Biochemist: The target is a bacterial DUF4911 domain-containing protein: MKPEAPGVPVEAGAPFTVESVGSDQLVRLHFFVPRAAVSTTRFILEGYDHLGVQTSEPGSSHVTWTVPAALRPDAEALLADLLTRLR

The starting antibody Fv is: VH: QVQLQQSGAEVKKPGESLKISCEASGYTFTEDPIGWVRQMPGKGLEWMGIIFPNVDYTRYSPPFQGQVTITADRSITTAYLEWSSLKASDTAMYYCARSREGDGPSGFDPWGQGTLVTVSS VL: DIQMTQSPDSLAVSLGERATINCESSQTLYSARKKRNSLAWYQQKPGQPPKLLISWASTLASGVPDRFSGSGSGTSFTLTISSLQAEDVAVYYCQQGKAFPFTFGQGTRLEIK

Predicted starting complex, target first:
Amino acid sequence: MKPEAPGVPVEAGAPFTVESVGSDQLVRLHFFVPRAAVSTTRFILEGYDHLGVQTSEPGSSHVTWTVPAALRPDAEALLADLLTRLR
Amino acid sequence: QVQLQQSGAEVKKPGESLKISCEASGYTFTEDPIGWVRQMPGKGLEWMGIIFPNVDYTRYSPPFQGQVTITADRSITTAYLEWSSLKASDTAMYYCARSREGDGPSGFDPWGQGTLVTVSS
Amino acid sequence: DIQMTQSPDSLAVSLGERATINCESSQTLYSARKKRNSLAWYQQKPGQPPKLLISWASTLASGVPDRFSGSGSGTSFTLTISSLQAEDVAVYYCQQGKAFPFTFGQGTRLEIK
């Protein structure tokens, strides 16, 4: 049985953390946003068709973007921009 | 009730600036994005762009990128569409419309009543 | 960008008969997360803003008569008016919400024959 990979950002004020997934073909970007902004980040990510998938636990401010490793630079740029706007 | 109230009709000359407004009421302004749509006289609907007020994030349809500016002021729950220098070809009806954000765009409802912009020399 | 093409550009239908309007997209509109197609239909009467009729390809919007229905999936969608009424004379538009920019079809004018 494999242990679950750690990848949850734990530092207040950190913009996001990155976790490689599986055979390094996917990455997860972990970040926090106000609860009211969770649907906004999902809407925006999904509008960039094929960039990635957003997941979060119900009621959580912790959000994850799972993206292809090849698209990591694009996803990080978008995420950094959004987090700056949310500050 | 959710309402989008647009500013009144405008008659302008080429080269003038213009900022038209879309005031939202009846819902939490920052929860849902506002889109802008152009309809030239006798023509169909053209998607111009969208703003997400809680992040002040915008995306434009390519023909409008660099041609207009979409902004929002959360303190008065108002979105704006702005031209720095109008052209005669900007003569059209302009609509704002809200999308519910929870499930992504499932259609836009409601729509504002429209703002007619006439640009002529 | 996802191209949206409606057919026909115009049609005339007798009162009480079925009207059918088609919309095709250049890419699939199916959302795996939503398990639904991000396609909306609007009605626009002269001098009025567009009115949402159908969301998610087949979900009837509040207050819209049940003679309106939407169907289709993937890249091909249909708006059906089961029994045309005089008040249904309008231009009808489809719109995709799958990817930015959220493009419209060119519109279909519906008239009484």

How does it sit?

Structural biologist: All structures and binding outcomes here are computed, not measured. Numbering runs sequentially along each chain, and residues not labelled heavy or light are the target's. Heavy Pro33, Ile50, Phe52, Pro105 and light Phe102 surround Phe43 on a target helix. Heavy CDR-H2 also reaches Leu82 and Arg85, while the light chain covers Arg42 and Glu46 through Asp49.

Biochemist: Is the light K34Y variant expected to keep, gain or lose binding?

Structural biologist: Likely to lose a great deal. This CDR-L1 lysine has no stable contact, and tyrosine only grazes Arg42. Heavy Glu101 gains a hydrogen bond to Ser39, but heavy Pro33 and Ile50 leave Phe43, suggesting an unfavorable shift in the pose.

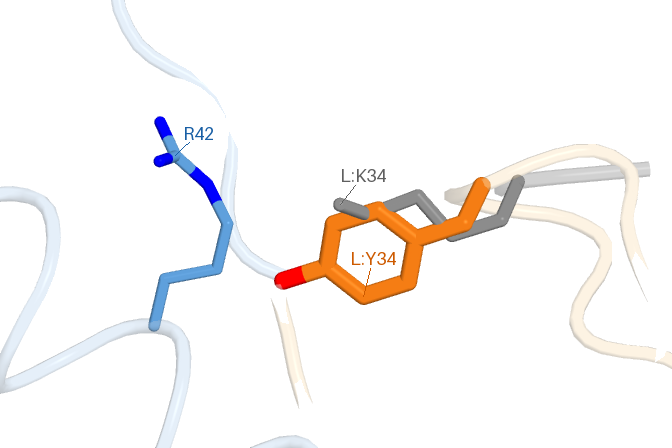
Light K34Y near Arg42, with the old side chain gray, the new one orange and target residues blue. Each close-up shows one of several predicted models, with close polar atoms joined by dashes; the discussion ignores those that don't recur across predictions.

Biochemist: In what direction, if any, would light F102W move binding?

Structural biologist: Downward, by prediction. Either ring at this CDR-L3 position meets Phe43, but tryptophan's bulk may displace its neighbors: heavy Pro33 and Ile50 lose Phe43, and light Phe100 loses Ile44.

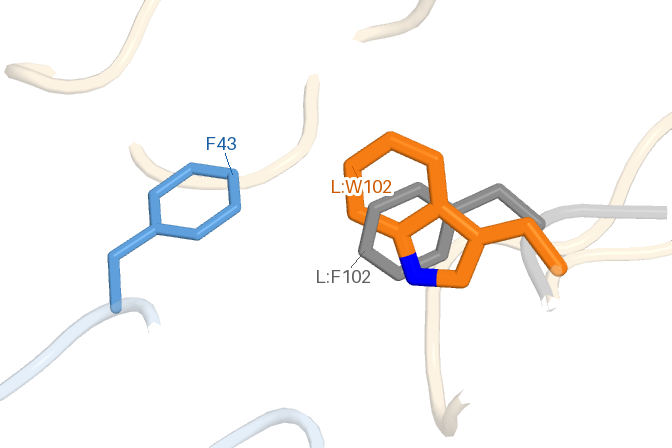
Light F102W beside Phe43.

Biochemist: Heavy G102E would impair recognition. True?

Structural biologist: Not true; predicted recognition stays about steady. The CDR-H3 glycine skims Ser39, and glutamate finds no lasting partner, though heavy Glu101 bonds to Ser39. The starting design remains the baseline.

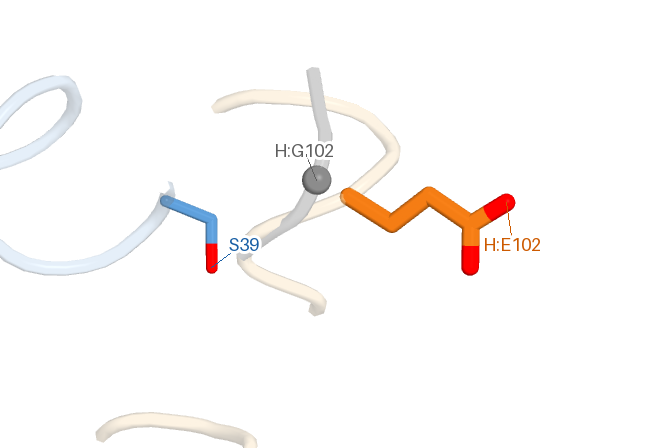
Heavy G102E near Ser39.

Biochemist: What is expected of heavy S99N + E101L + G102R + light R33H?

Structural biologist: Likely a large loss. Heavy Asn99 and Leu101 turn glancing contacts with Phe43 into packing, but heavy Arg102 finds no partner and heavy Pro33 leaves Phe43. At light 33, histidine hydrogen-bonds to Arg42 but gives up arginine's salt bridge to Glu46. No single edit can be blamed.

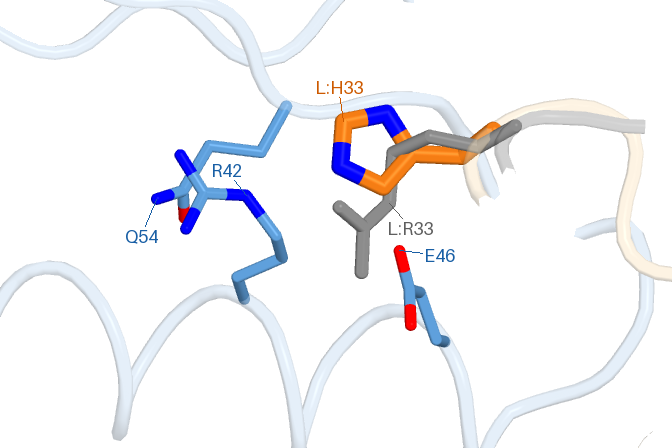
Light R33H with Arg42, Glu46 and Gln54.

Biochemist: Which way would heavy P33F + N54V + G104I + light F100Y move binding?

Structural biologist: Sharply downward in the prediction, with no reliable placement of the antibody. Originally, heavy Pro33 and Gly104 border Phe43, heavy Asn54 hydrogen-bonds to Thr40, and light Phe100 lies against Ile44, Gly47 and Tyr48. Valine cannot supply that side-chain bond, and the larger residues may crowd the site.

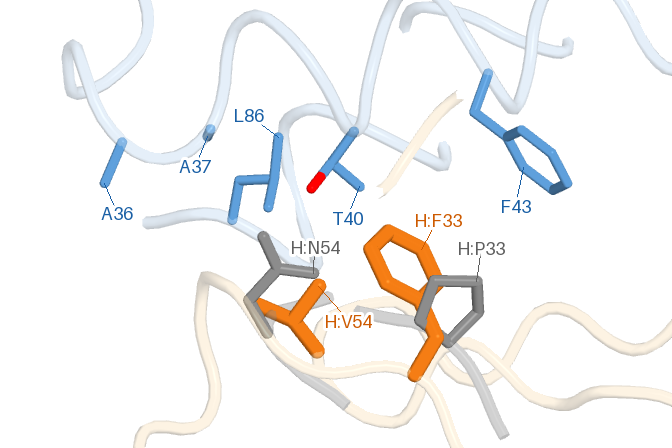
Heavy N54V + P33F with Ala36, Ala37, Thr40, Phe43 and Leu86.

Biochemist: Heavy Y57E would impair recognition. True?

Structural biologist: True, predicted recognition is badly impaired. This CDR-H2 tyrosine rests on Ile44, Leu78, Leu82 and Arg85 and hydrogen-bonds to Tyr48. Glutamate forms a salt bridge with Arg85 but loses Ile44, Leu78 and Tyr48. A charge pair apparently cannot replace that hydrophobic coverage.

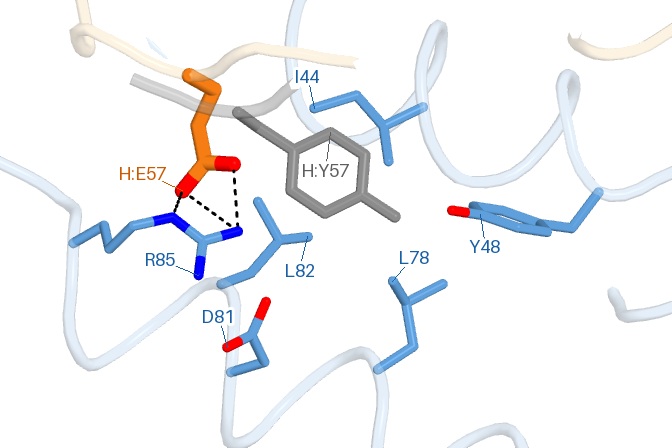
Heavy Y57E among Ile44, Tyr48, Leu78, Leu82 and Arg85.

Biochemist: Should heavy Y57F keep, gain or lose binding?

Structural biologist: Likely to gain, and it becomes the baseline. Phenylalanine retains the ring's packing and lies against Tyr48 instead of hydrogen-bonding to it. This largely nonpolar patch seems to suit a ring without a hydroxyl.

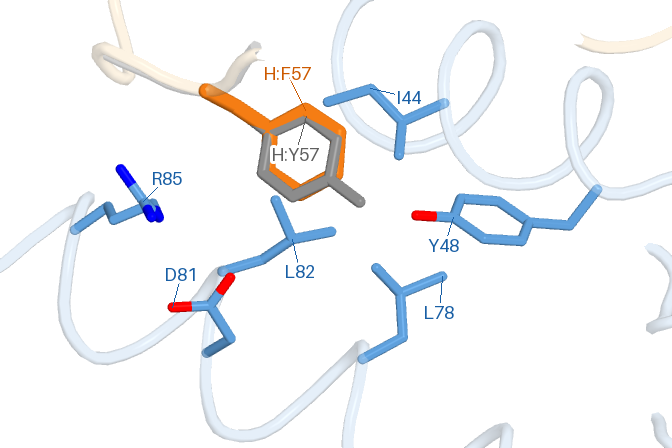
Heavy Y57F among Ile44, Tyr48, Leu78, Leu82 and Arg85.

Biochemist: Where would heavy V55L move binding?

Structural biologist: Upward, by prediction, so it joins the baseline. Valine, also in CDR-H2, touches Thr40 and Leu86. Leucine keeps both and adds packing and a backbone hydrogen bond with Arg85, probably helped by its longer reach.

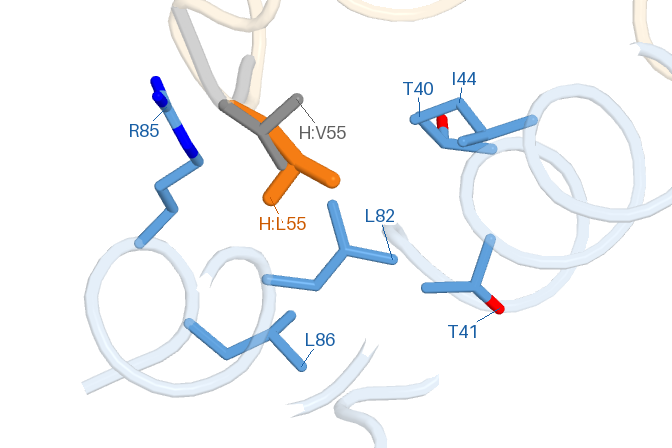
Heavy V55L with Thr40, Arg85 and Leu86.

Biochemist: Heavy F52M would impair recognition. True?

Structural biologist: True, and severely in the prediction. Methionine meets Thr40, Phe43 and Ile44 just as phenylalanine does, so the contacts don't explain it. A rigid, flat ring may fit this helix face better than a flexible chain.

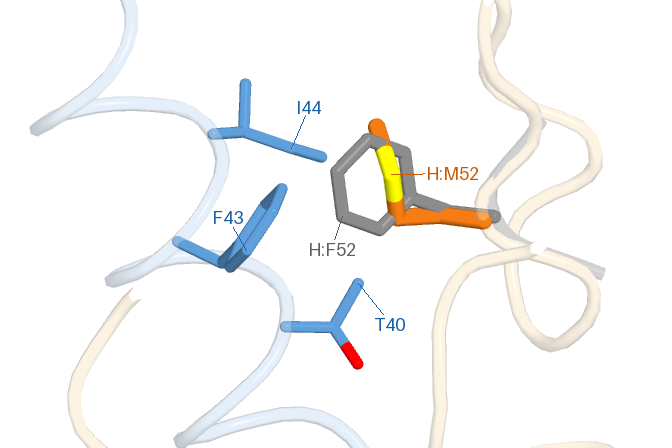
Heavy F52M against Thr40, Phe43 and Ile44.

Biochemist: Is heavy F52D + D56K + F57M + D103Y expected to keep, gain or lose binding?

Structural biologist: Likely to lose heavily, and no dependable pose emerges. Both CDR-H2 phenylalanines go, and charge reverses at heavy 56, whose backbone bonds to Arg85. Heavy Asp103 has no stable contact to lose. Removing the rings is a plausible cause, though not isolated here.

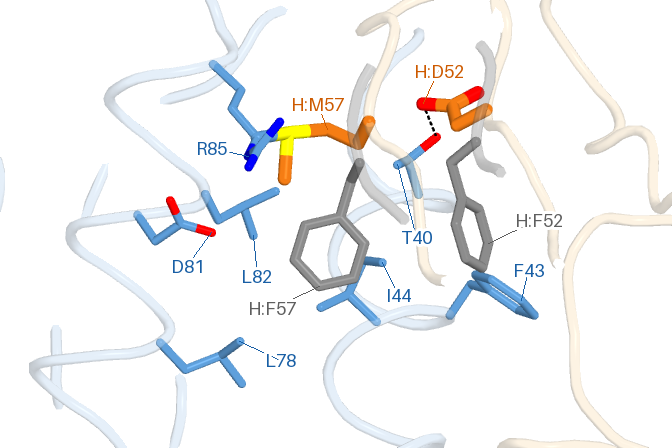
Heavy F57M + F52D with Thr40, Phe43, Ile44, Leu78, Leu82 and Arg85.

Biochemist: In what direction, if any, would heavy E31D move binding?

Structural biologist: Predicted binding stays about put. Neither acid engages the target from this CDR-H1 position, so the shortening probably matters little. The baseline keeps glutamate.

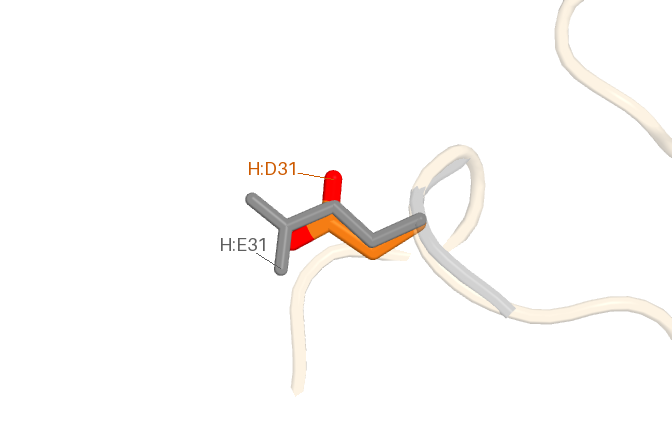
Heavy E31D, with no target residue close enough to draw.

Biochemist: Heavy P33M would impair recognition. True?

Structural biologist: True, predicted recognition falls steeply. Proline sits against Phe43 from CDR-H1, whereas with methionine the complex cannot be placed with confidence. Proline's compactness or its restraint on the backbone may be needed.

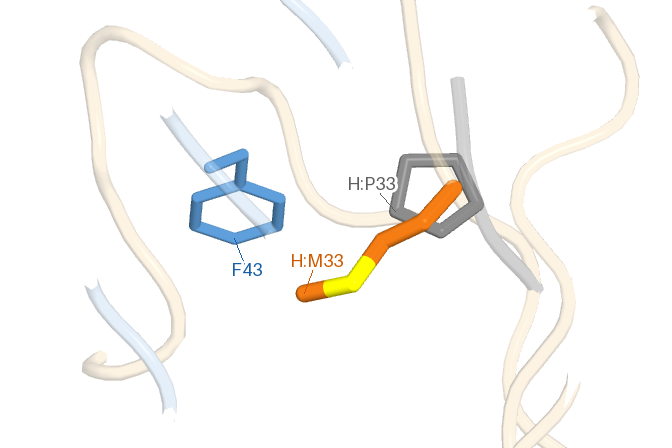
Heavy P33M beside Phe43.

Biochemist: What is expected of heavy E101A + G102E + light R33S + K34Y?

Structural biologist: Likely a gain, and all four enter the baseline. Light Ser33 gives up arginine's salt bridge to Glu46, but removes a positive charge beside Arg42 and hydrogen-bonds to it instead. Light Tyr34 now lies against Arg42 and Glu46. Heavy Ala101 settles on Ser39, which heavy Glu102 only brushes. Elsewhere, light Gln27 bonds to Asp49, light Ser31 bonds to Glu46, and heavy Pro105 reaches Glu46.

Since light K34Y alone is predicted to hurt, context seems to matter. Perhaps the smaller serine makes room for the ring, but the credit belongs to the group.

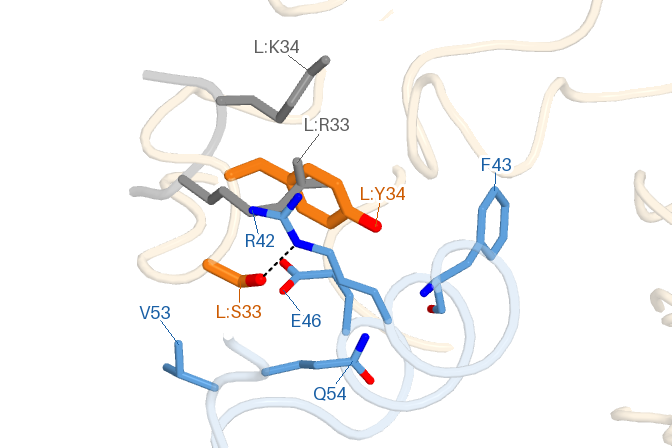
Light R33S + K34Y with Arg42, Phe43 and Glu46.

Biochemist: Which way would heavy F52V + light G97R + A99Q + F100N move binding?

Structural biologist: Far downward, by prediction. Heavy Val52 keeps Ile44 but loses Thr40 and Phe43, and heavy Asn54 loses its bond to Thr40. In CDR-L3, light Asn100 still bonds to the Gly47 backbone but lacks the ring's packing on Ile44 and Tyr48. Light Gln99 loosens from Asp49, and light Arg97 only grazes Phe43. Lost aromatic packing may be responsible, though the edits cannot be separated.

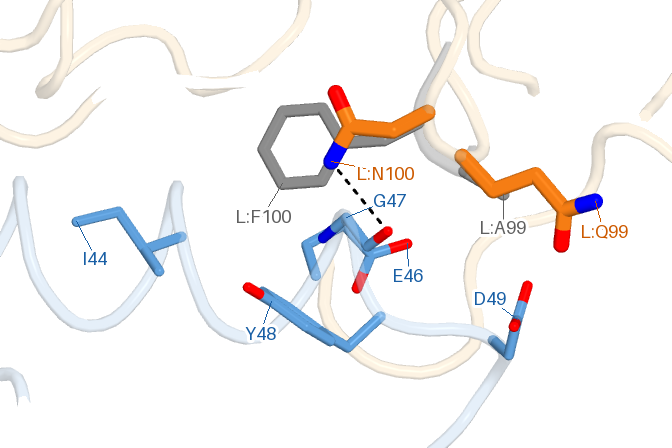
Light F100N + A99Q with Ile44, Gly47, Tyr48 and Asp49.

Biochemist: Heavy E102H would impair recognition. True?

Structural biologist: Not true; predicted recognition holds roughly level. Histidine, like glutamate, merely brushes Ser39, suggesting a tolerant edge position. The baseline is unchanged.

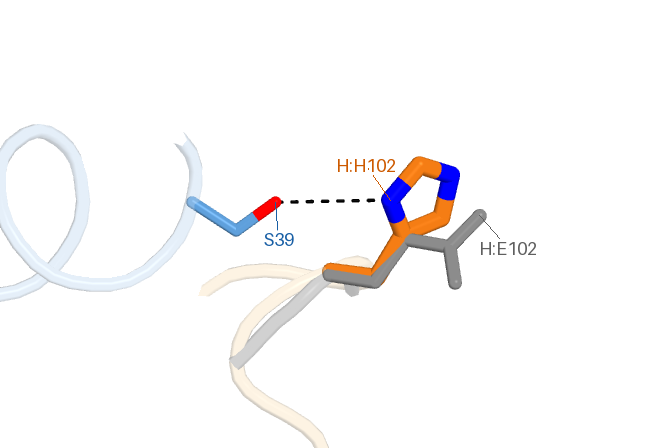
Heavy E102H near Ser39.

Biochemist: Which design is best overall?

Structural biologist: Heavy V55L + Y57F + E101A + G102E + light R33S + K34Y, predicted to bind far better than the start, with a confidently modelled interface: VH: QVQLQQSGAEVKKPGESLKISCEASGYTFTEDPIGWVRQMPGKGLEWMGIIFPNLDFTRYSPPFQGQVTITADRSITTAYLEWSSLKASDTAMYYCARSRAEDGPSGFDPWGQGTLVTVSS VL: DIQMTQSPDSLAVSLGERATINCESSQTLYSASYKRNSLAWYQQKPGQPPKLLISWASTLASGVPDRFSGSGSGTSFTLTISSLQAEDVAVYYCQQGKAFPFTFGQGTRLEIK

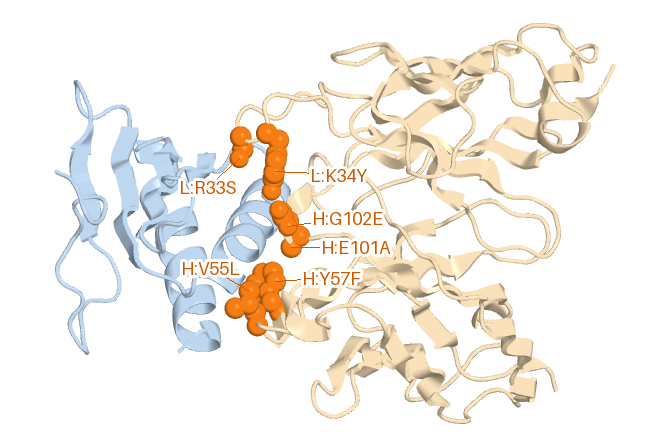
The final complex, with the target pale blue, the antibody pale orange and changed side chains as orange spheres.

Biochemist: What does this target want from a binder?

Structural biologist: The predictions favor a close, nonpolar fit around Phe43 and Ile44, from proline at heavy 33 and phenylalanine at heavy 52, light 100 and light 102. The patch around Leu82 and Leu86 prefers phenylalanine at heavy 57 and leucine at heavy 55. Arg42 and Glu46 suit light Ser33 and Tyr34, introduced together with heavy Ala101 and Glu102. Polar contacts persist from heavy Asn54 to Thr40, heavy Arg59 to Tyr48 and light Lys98 to Asp49.

Heavy 31 and 102 appear tolerant. The predictions argue against enlarging heavy Pro33 or light Phe102, removing the ring at heavy 52, placing an acid at heavy 57, or introducing light Tyr34 alone.